# An antibody Fv against a Bradyrhizobium DUF6894 protein

The target is a DUF6894 domain-containing protein from Bradyrhizobium, possibly a single domain of it.

Target sequence: MAQYFFDLRSDGIFSQDKDGVELLDAEAAHDMALGALVDAARDAVMEGSTGQHFAVEVRNGTGRVLEVTAIFNSRIFSKQ

Starting Fv, numbered sequentially along each chain: VH: QVQLLESGAVLARPGTSVKISCKASGFVIHLSKIHWVKQRPGQGLEWIGGNIFILGTIMYDPKFQGRVTITADTSTSTVFMELSSLRSEDTAVYYCARGLALSFDYWGQGTLVTVSS VL: DIQMTQSPSSLSASVGDRVTITCKASQDIKNKLSWYQQKPEKAPKSLIYYTSSLNDGVPSRFSGSGSGTDYTLTISSLQPEDFATYYCLQLRSLPYTFGGGTKVEIK

In silico complex, binder last:
Amino acid sequence: MAQYFFDLRSDGIFSQDKDGVELLDAEAAHDMALGALVDAARDAVMEGSTGQHFAVEVRNGTGRVLEVTAIFNSRIFSKQ
Amino acid sequence: QVQLLESGAVLARPGTSVKISCKASGFVIHLSKIHWVKQRPGQGLEWIGGNIFILGTIMYDPKFQGRVTITADTSTSTVFMELSSLRSEDTAVYYCARGLALSFDYWGQGTLVTVSS
Amino acid sequence: DIQMTQSPSSLSASVGDRVTITCKASQDIKNKLSWYQQKPEKAPKSLIYYTSSLNDGVPSRFSGSGSGTDYTLTISSLQPEDFATYYCLQLRSLPYTFGGGTKVEIK
Repeated sequence: MAQYFFDLRSDGIFSQDKDGVELLDAEAAHDMALGALVDAARDAVMEGSTGQHFAVEVRNGTGRVLEVTAIFNSRIFSKQ
Repeated sequence: QVQLLESGAVLARPGTSVKISCKASGFVIHLSKIHWVKQRPGQGLEWIGGNIFILGTIMYDPKFQGRVTITADTSTSTVFMELSSLRSEDTAVYYCARGLALSFDYWGQGTLVTVSS
Repeated sequence: DIQMTQSPSSLSASVGDRVTITCKASQDIKNKLSWYQQKPEKAPKSLIYYTSSLNDGVPSRFSGSGSGTDYTLTISSLQPEDFATYYCLQLRSLPYTFGGGTKVEIK
């Protein structure tokens, strides 16, 4: 069990996790970070986003542990 | 597995306040959307408030604005809803729910608040 | 505020019947509508999101359809465990609003 902190960055907006959460290990933190990343992207698409960049950086008491990122973009090609 | 566990039933007097907890497991509440929903006995569902965006501010239905406060403690994975100036029409079951993909996909078991005159 | 008018308020049906429940929004909600099932003394359970997408574990006899202001939940062949109250929820604009509910009872 260790304490992990989840910081989110999206298109210039940054949220620092100041409280953290206790998890079994870094693998658990990685799975949780990926889940949160996918959820954030899915919400953005459902709200009408056509492209966005997300990053979740996971820290512990000694520093950075891992980072997960996602980028999606879209382009609609129309004809007369 | 995603779970939301609410605090136990409350009996309260009019004019007082109540604070309900909603403990989350299986996900990170810091990167989530949590909403609160009211259901009066024998009646339908009514949205109270919550954060609309991940990392966003808490928004409230105007009917509850000024009497309800939603807060979180990420270190304990717990969201709170405090309702003040209680009146008889506040007698209801209060649910917390997770918002995802334009739905409330997981719900707490509900907390009964009874306001006795 | 967006008003959600759900009908009927109650209905009686037999096992095997096709059941249709409607929600009408006071303005276009752009398919941002979800459906919930609630049994007595229980929390609501999510059935459908974004008009027609079934949540994991929801039987295929449930389906959703609609657009604009008119939305429908259909149960193709009613089962004993489907007797419950059903609610729609619009997530287009604040405040989020539920329909008044439809109680489905055994005939």

All structures and binding changes described here are computed predictions, not measurements.

## Target Phe6, Met32 and the edge of the site

The first step is heavy-chain Val28→Leu, in CDR-H1, where valine packs against target Phe6 and Met32. With this substitution, the complex is predicted to be more stable, and the variant becomes the incumbent, the design to beat. Leucine keeps both partners, although heavy-chain Leu31 loses target Ala36 and Val56. The longer side chain probably fills this hydrophobic patch better.

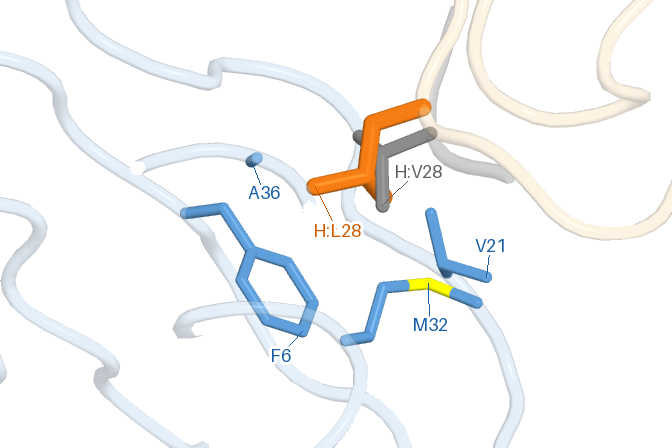
Heavy-chain Val28→Leu near target Phe6 and Met32, with the old side chain gray, the new one orange and target residues blue. Dashes in these pictures mark polar contacts in a single prediction; the discussion ignores those that don't recur across predictions.

Next comes heavy-chain Ile52→Asp/light-chain Lys30→Ser, in CDR-H2 and CDR-L1. Neither original residue touches the target steadily. The pair seems to help predicted binding greatly and joins the incumbent. The new residues make no steady contact either. Heavy-chain His30 gains a backbone hydrogen bond to target Ser15, while heavy-chain Ile54 and Leu55 lose packing. The contacts do not explain so large a gain, and neither substitution can be credited alone.

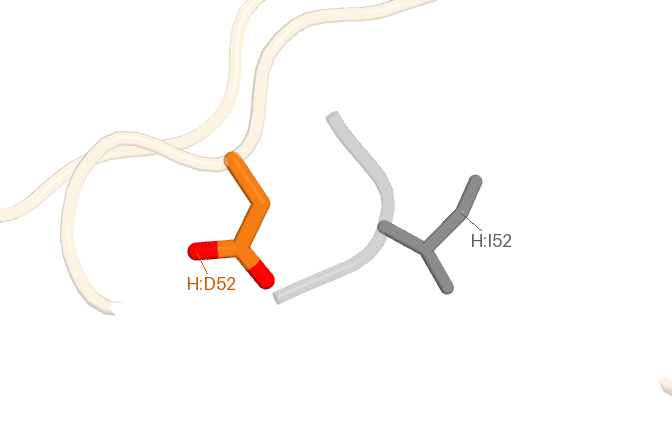
Heavy-chain Ile52→Asp, with the old binder laid onto the new pose and no target residue close enough to draw.

Light-chain Tyr50→Trp enlarges a CDR-L2 ring that rests on target Met46. The variant shows no real gain or loss in predicted binding, so tyrosine stays. Tryptophan rests on the same methionine, suggesting that the smaller ring already suffices.

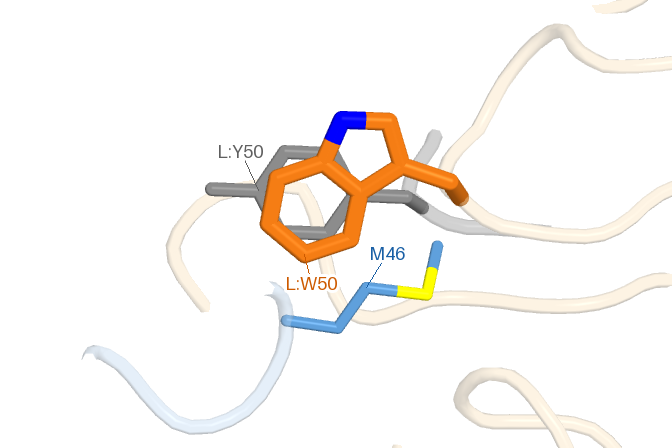
Light-chain Tyr50→Trp beside target Met46.

## CDR-H1 along the target's strands

Heavy-chain Leu31→Ile/Leu102→Ile changes residues that pack on target Leu8 and, from CDR-H3, Met46. Given both, the complex is expected to be less stable. Each isoleucine keeps its partner, so the cost may lie in shape: isoleucine branches closer to the backbone than leucine does.

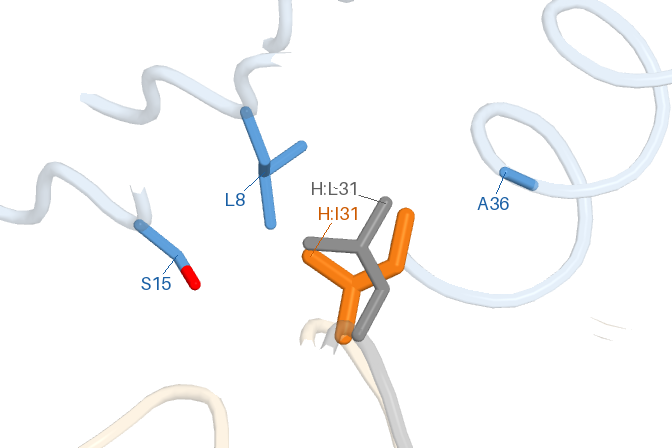
Heavy-chain Leu31→Ile near target Leu8, Ser15 and Ala36.

The next step is heavy-chain Leu28→Ile/His30→Phe/Ala101→Asn. Leu28 touches target Phe6 and Met32. His30 hydrogen-bonds to the Phe6 backbone and to Ser15, and packs on Phe6 and Asp17. Ala101 packs on target Arg42, and its backbone bonds to Asp43. Together the substitutions seem to hurt modelled binding badly. Ile28 loses Met32, while Asn101 adds target Met46. Phe30 packs broadly but forms neither hydrogen bond, a plausible part of the loss.

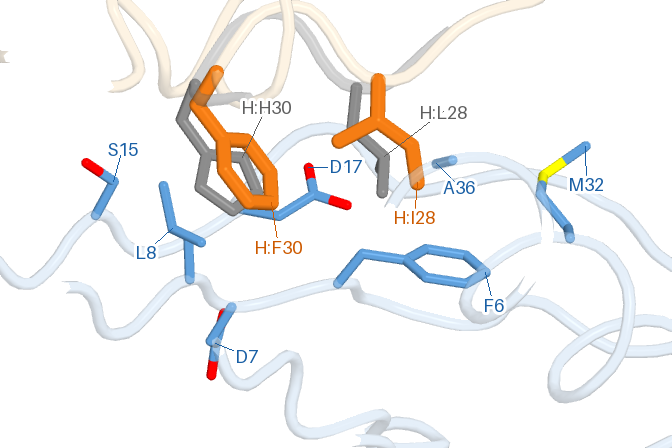
Heavy-chain His30→Phe/Leu28→Ile near target Phe6, Ser15, Asp17 and Met32, with the old binder laid onto the new pose.

Heavy-chain Leu31→Val shortens the side chain that meets target Leu8. This variant is dropped, as it is predicted to bind worse. Valine still touches Leu8 but, like isoleucine, branches early. The position appears to prefer leucine's shape.

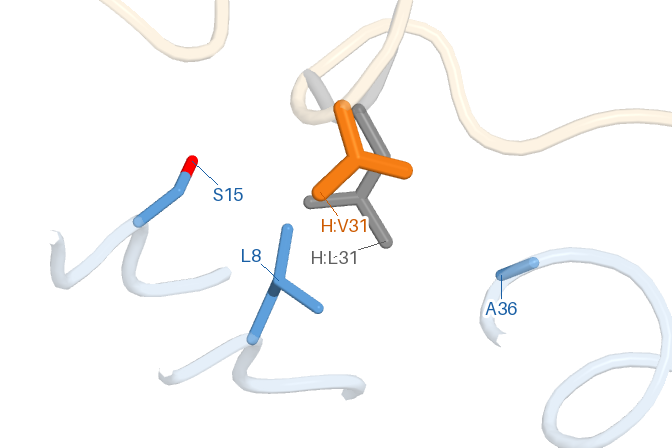
Heavy-chain Leu31→Val near target Leu8, Ser15 and Ala36.

Heavy-chain His30→Asp/Leu31→Ile/light-chain Tyr49→Arg alters the contacts with target Phe6, Ser15, Asp17 and Leu8, along with a framework tyrosine that hydrogen-bonds to target Arg42 and packs on it and Met46. The computed complex is far less stable, and no reliable binding arrangement emerges. Repulsion is a possible cause, since Asp30 would sit near target Asp17 and Arg49 near target Arg42.

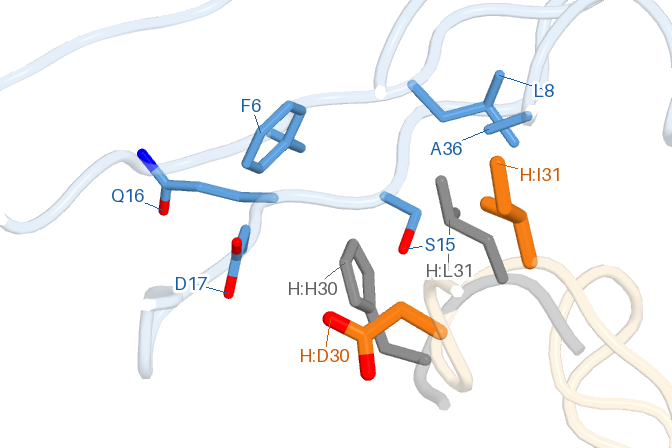
Heavy-chain His30→Asp/Leu31→Ile near target Phe6, Leu8, Ser15 and Asp17.

## The target's helical face, from Asp39 to Glu47

Heavy-chain His30→Ala/light-chain Lys32→Arg/Tyr49→Ser replaces the same hydrogen-bonding histidine and tyrosine, plus a CDR-L1 lysine that only grazes target Met46 and Glu47 in the incumbent. Predicted binding appears to suffer greatly. Arg32 remains marginal, Ala30 just brushes target Ser15 and Asp17, and Ser49 has no steady partner. Removing both rings probably costs packing and hydrogen bonds at once.

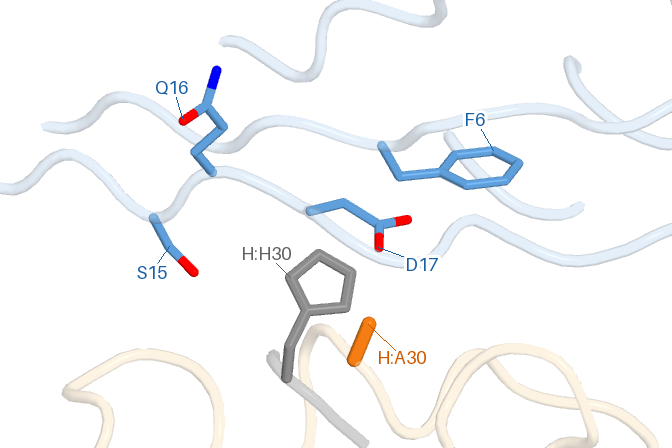
Heavy-chain His30→Ala near target Phe6, Ser15, Gln16 and Asp17.

In heavy-chain Leu28→Ile/Leu102→Ser/light-chain Tyr49→Phe, the old residues cover target Phe6 and Met32, Met46, and Arg42 and Met46, respectively. The variant is set aside for weaker predicted binding. Ile28 keeps its partners, but Ser102 hardly reaches Met46, and Phe49, lacking a hydroxyl, retains only packing on Arg42. Heavy-chain His30 also shifts from target Phe6 toward Ser15 and Gln16. Poorer coverage of Met46 may contribute.

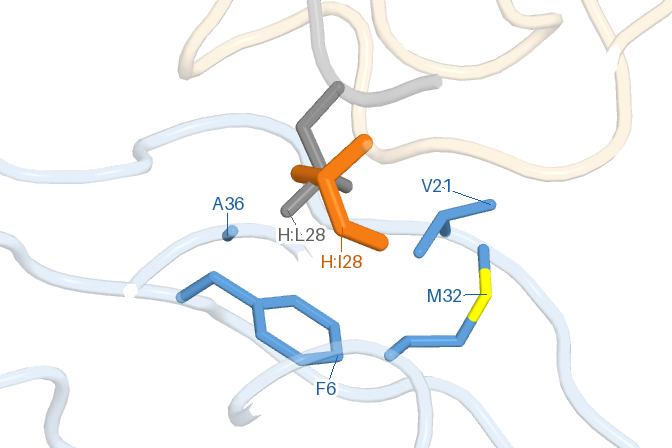
Heavy-chain Leu28→Ile near target Phe6, Val21, Met32 and Ala36.

Heavy-chain Arg98→Leu/light-chain Lys32→Ile/Tyr49→His changes a CDR-H3 arginine that skims target Asp39, the lysine near target Glu47 and the tyrosine on target Arg42 and Met46. With all three, the complex is expected to be much less stable, and its geometry is uncertain. Losing positive charges opposite an acidic surface may matter, even where direct contact is slight.

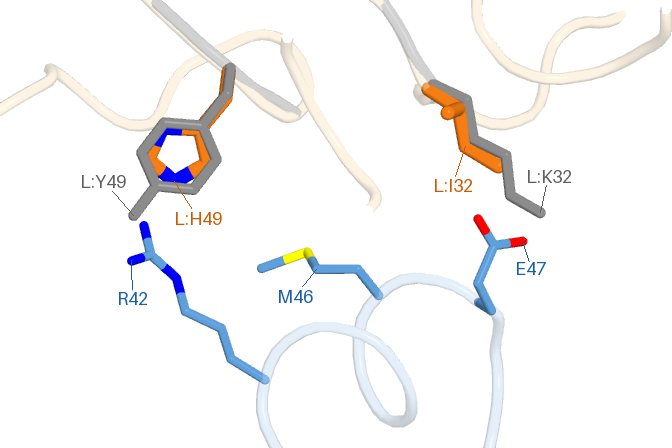
Light-chain Tyr49→His/Lys32→Ile near target Arg42, Met46 and Glu47, with the variant laid onto the earlier design's pose.

Heavy-chain Lys33→Asp/Leu55→Ser/Arg98→Ile touches a CDR-H1 salt bridge to target Asp43, CDR-H2 packing on target Ile13 and the faint contact with target Asp39. The combination seems very harmful to predicted binding and yields no trustworthy pose. Asp33 would face a like charge, a likely problem, though the other substitutions may share the blame.

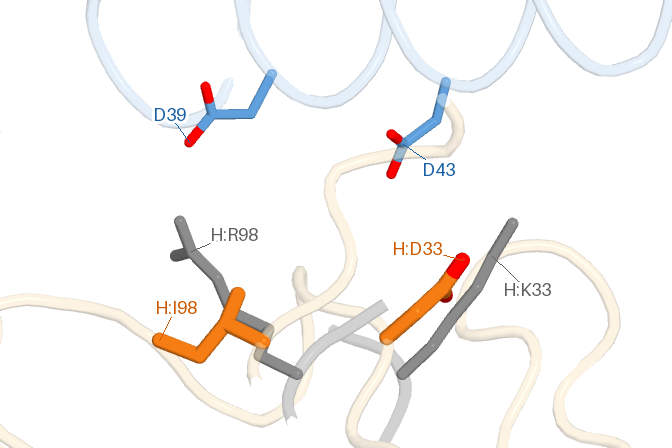
Heavy-chain Lys33→Asp/Arg98→Ile near target Asp39 and Asp43.

## CDR-H2, CDR-L2 and neighboring loops

Heavy-chain Ile29→Leu/Ile54→Leu/Gly99→Leu spans all three heavy-chain CDRs. Only Ile54 has a steady partner, target Leu8. This variant is a keeper, predicted to bind better, and becomes the incumbent. Leu54 packs on target Ile13 instead, and heavy-chain His30 adds packing on target Ser15. Leu29 and Leu99 make no steady target contact but might help shape their loops. Individual contributions cannot be separated.

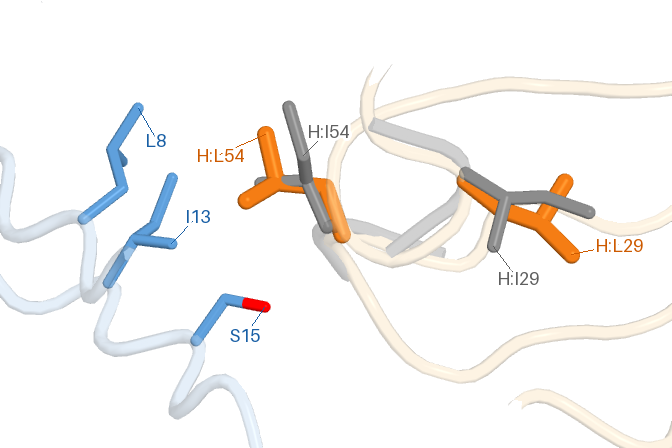
Heavy-chain Ile54→Leu/Ile29→Leu, with target Leu8, Ile13 and Ser15.

Light-chain Ser53→Arg lengthens a CDR-L2 residue with no steady partner. The modelled complex is about as stable as before, so serine stays. Arginine reaches target Met46, but light-chain Tyr49 loses packing on target Arg42 and heavy-chain Leu55 loses target Ile13. The changes may cancel.

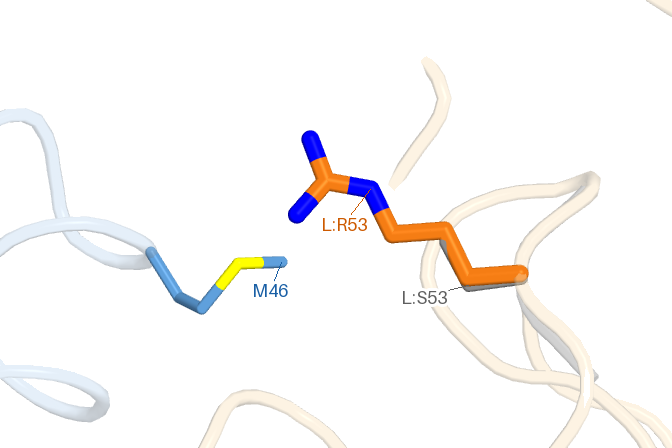
Light-chain Ser53→Arg beside target Met46.

Light-chain Thr51→Ala/Ser53→Arg/Asn55→Gln changes three CDR-L2 residues, none steadily touching the target. The set looks neutral for predicted binding and is not adopted. Arg53 merely grazes target Met46, the others remain out of contact, and light-chain Tyr49 again loses packing on target Arg42. These positions seem peripheral.

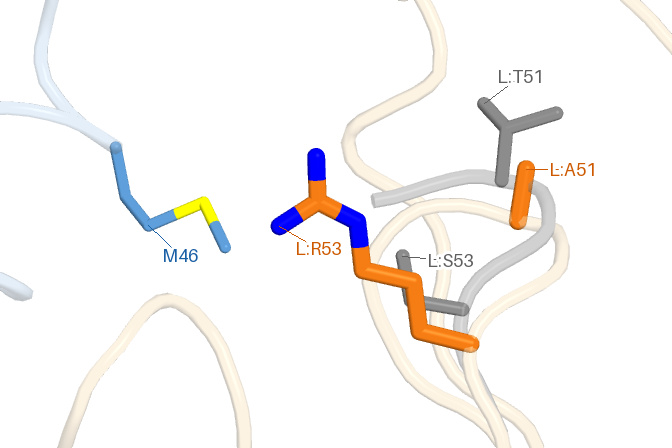
Light-chain Ser53→Arg/Thr51→Ala, with target Met46.

## CDR-H1 and CDR-H3 across the site

Heavy-chain Leu28→Tyr/Ala101→Glu enlarges the residues facing target Phe6 and Met32, and target Arg42 and Asp43. The variant is dropped, with far worse predicted binding. Yet Tyr28 adds hydrogen bonds to target Asp17 and Gly20, and Glu101 forms a salt bridge with Arg42. Meanwhile heavy-chain His30 loses target Ser15 and heavy-chain Leu31 loses target Leu8. The bulky ring may displace CDR-H1, and glutamate may be unwelcome near Asp43.

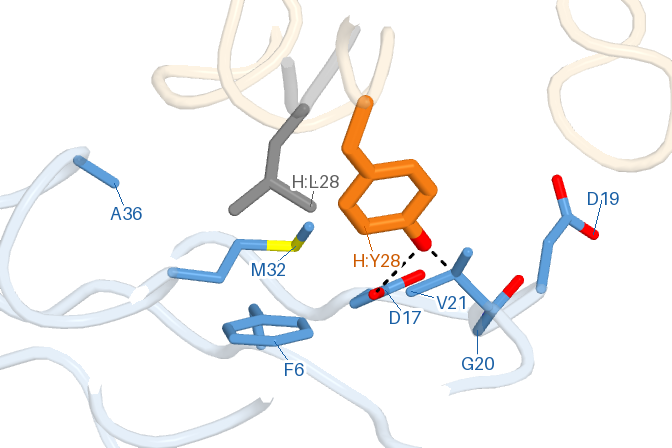
Heavy-chain Leu28→Tyr among target Phe6, Asp17, Gly20, Val21 and Met32.

Heavy-chain Lys33→Phe/Leu54→Met replaces the partners of target Asp43 and Ile13. With this pair, the complex is predicted to be much less stable. Met54 still packs on Ile13, but Phe33 scarcely touches Asp43, and some packing elsewhere disappears. The missing salt bridge is the likeliest cause.

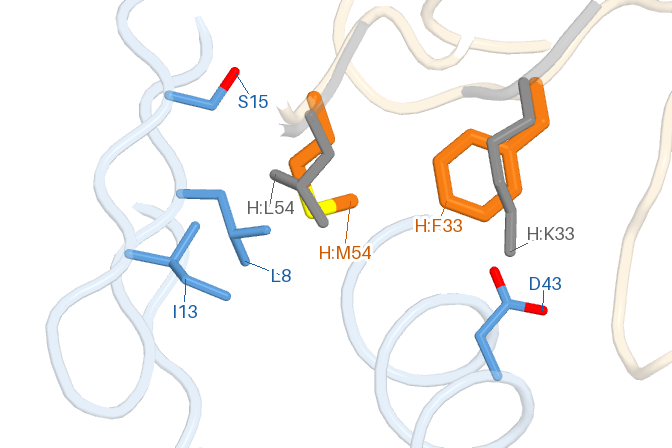
Heavy-chain Leu54→Met/Lys33→Phe, with target Leu8, Ile13, Ser15 and Asp43.

Heavy-chain Lys33→Glu/Leu102→Ala changes the lysine paired with target Asp43 and the leucine on target Met46. Computed binding appears to fall sharply. Neither replacement holds a steady contact. Glutamate presumably repels Asp43, while alanine is probably too short to reach Met46.

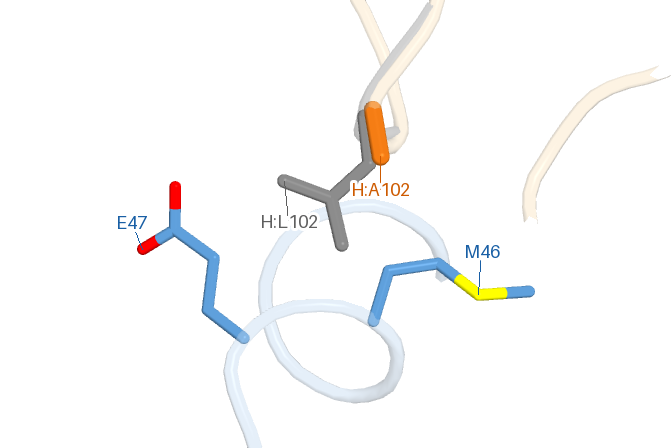
Heavy-chain Leu102→Ala near target Met46 and Glu47.

## The resulting interface

The best design overall carries heavy-chain Val28→Leu/Ile29→Leu/Ile52→Asp/Ile54→Leu/Gly99→Leu and light-chain Lys30→Ser. It is predicted to bind far better than the starting Fv, with a confidently modelled interface.

Its sequence: VH: QVQLLESGAVLARPGTSVKISCKASGFLLHLSKIHWVKQRPGQGLEWIGGNDFLLGTIMYDPKFQGRVTITADTSTSTVFMELSSLRSEDTAVYYCARLLALSFDYWGQGTLVTVSS VL: DIQMTQSPSSLSASVGDRVTITCKASQDISNKLSWYQQKPEKAPKSLIYYTSSLNDGVPSRFSGSGSGTDYTLTISSLQPEDFATYYCLQLRSLPYTFGGGTKVEIK

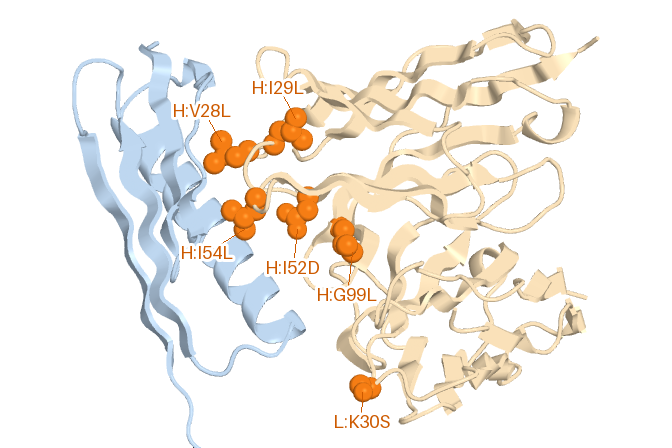
The whole final complex, with the target pale blue, the binder pale orange and side chains that differ from the start as orange spheres.

The predictions favor leucines on the target's hydrophobic residues: heavy-chain Leu28 on Phe6 and Met32, Leu31 on Leu8, Leu54 and Leu55 on Ile13, and Leu102 on Met46. Positions 28 and 31 have the most direct support, since leucine outperforms valine at each in a single substitution.

They also favor matched polar partners, although that evidence comes from combined substitutions. Heavy-chain His30 hydrogen-bonds to target Phe6 and Ser15, and light-chain Tyr49 to target Arg42. Heavy-chain Lys33 and light-chain Lys32 form salt bridges with target Asp43 and Glu47. A small heavy-chain Ala101 fits beside target Arg42, and either aromatic tried at light-chain 50 serves target Met46.

The models argue against acids at heavy-chain 30, 33 or 101, early branching at 31, short side chains at 102, and giving up heavy-chain Arg98 or light-chain Tyr49. Added contacts alone do not ensure a predicted gain, and residues with no steady target contact can still matter, as heavy-chain Asp52 and light-chain Ser30 together show.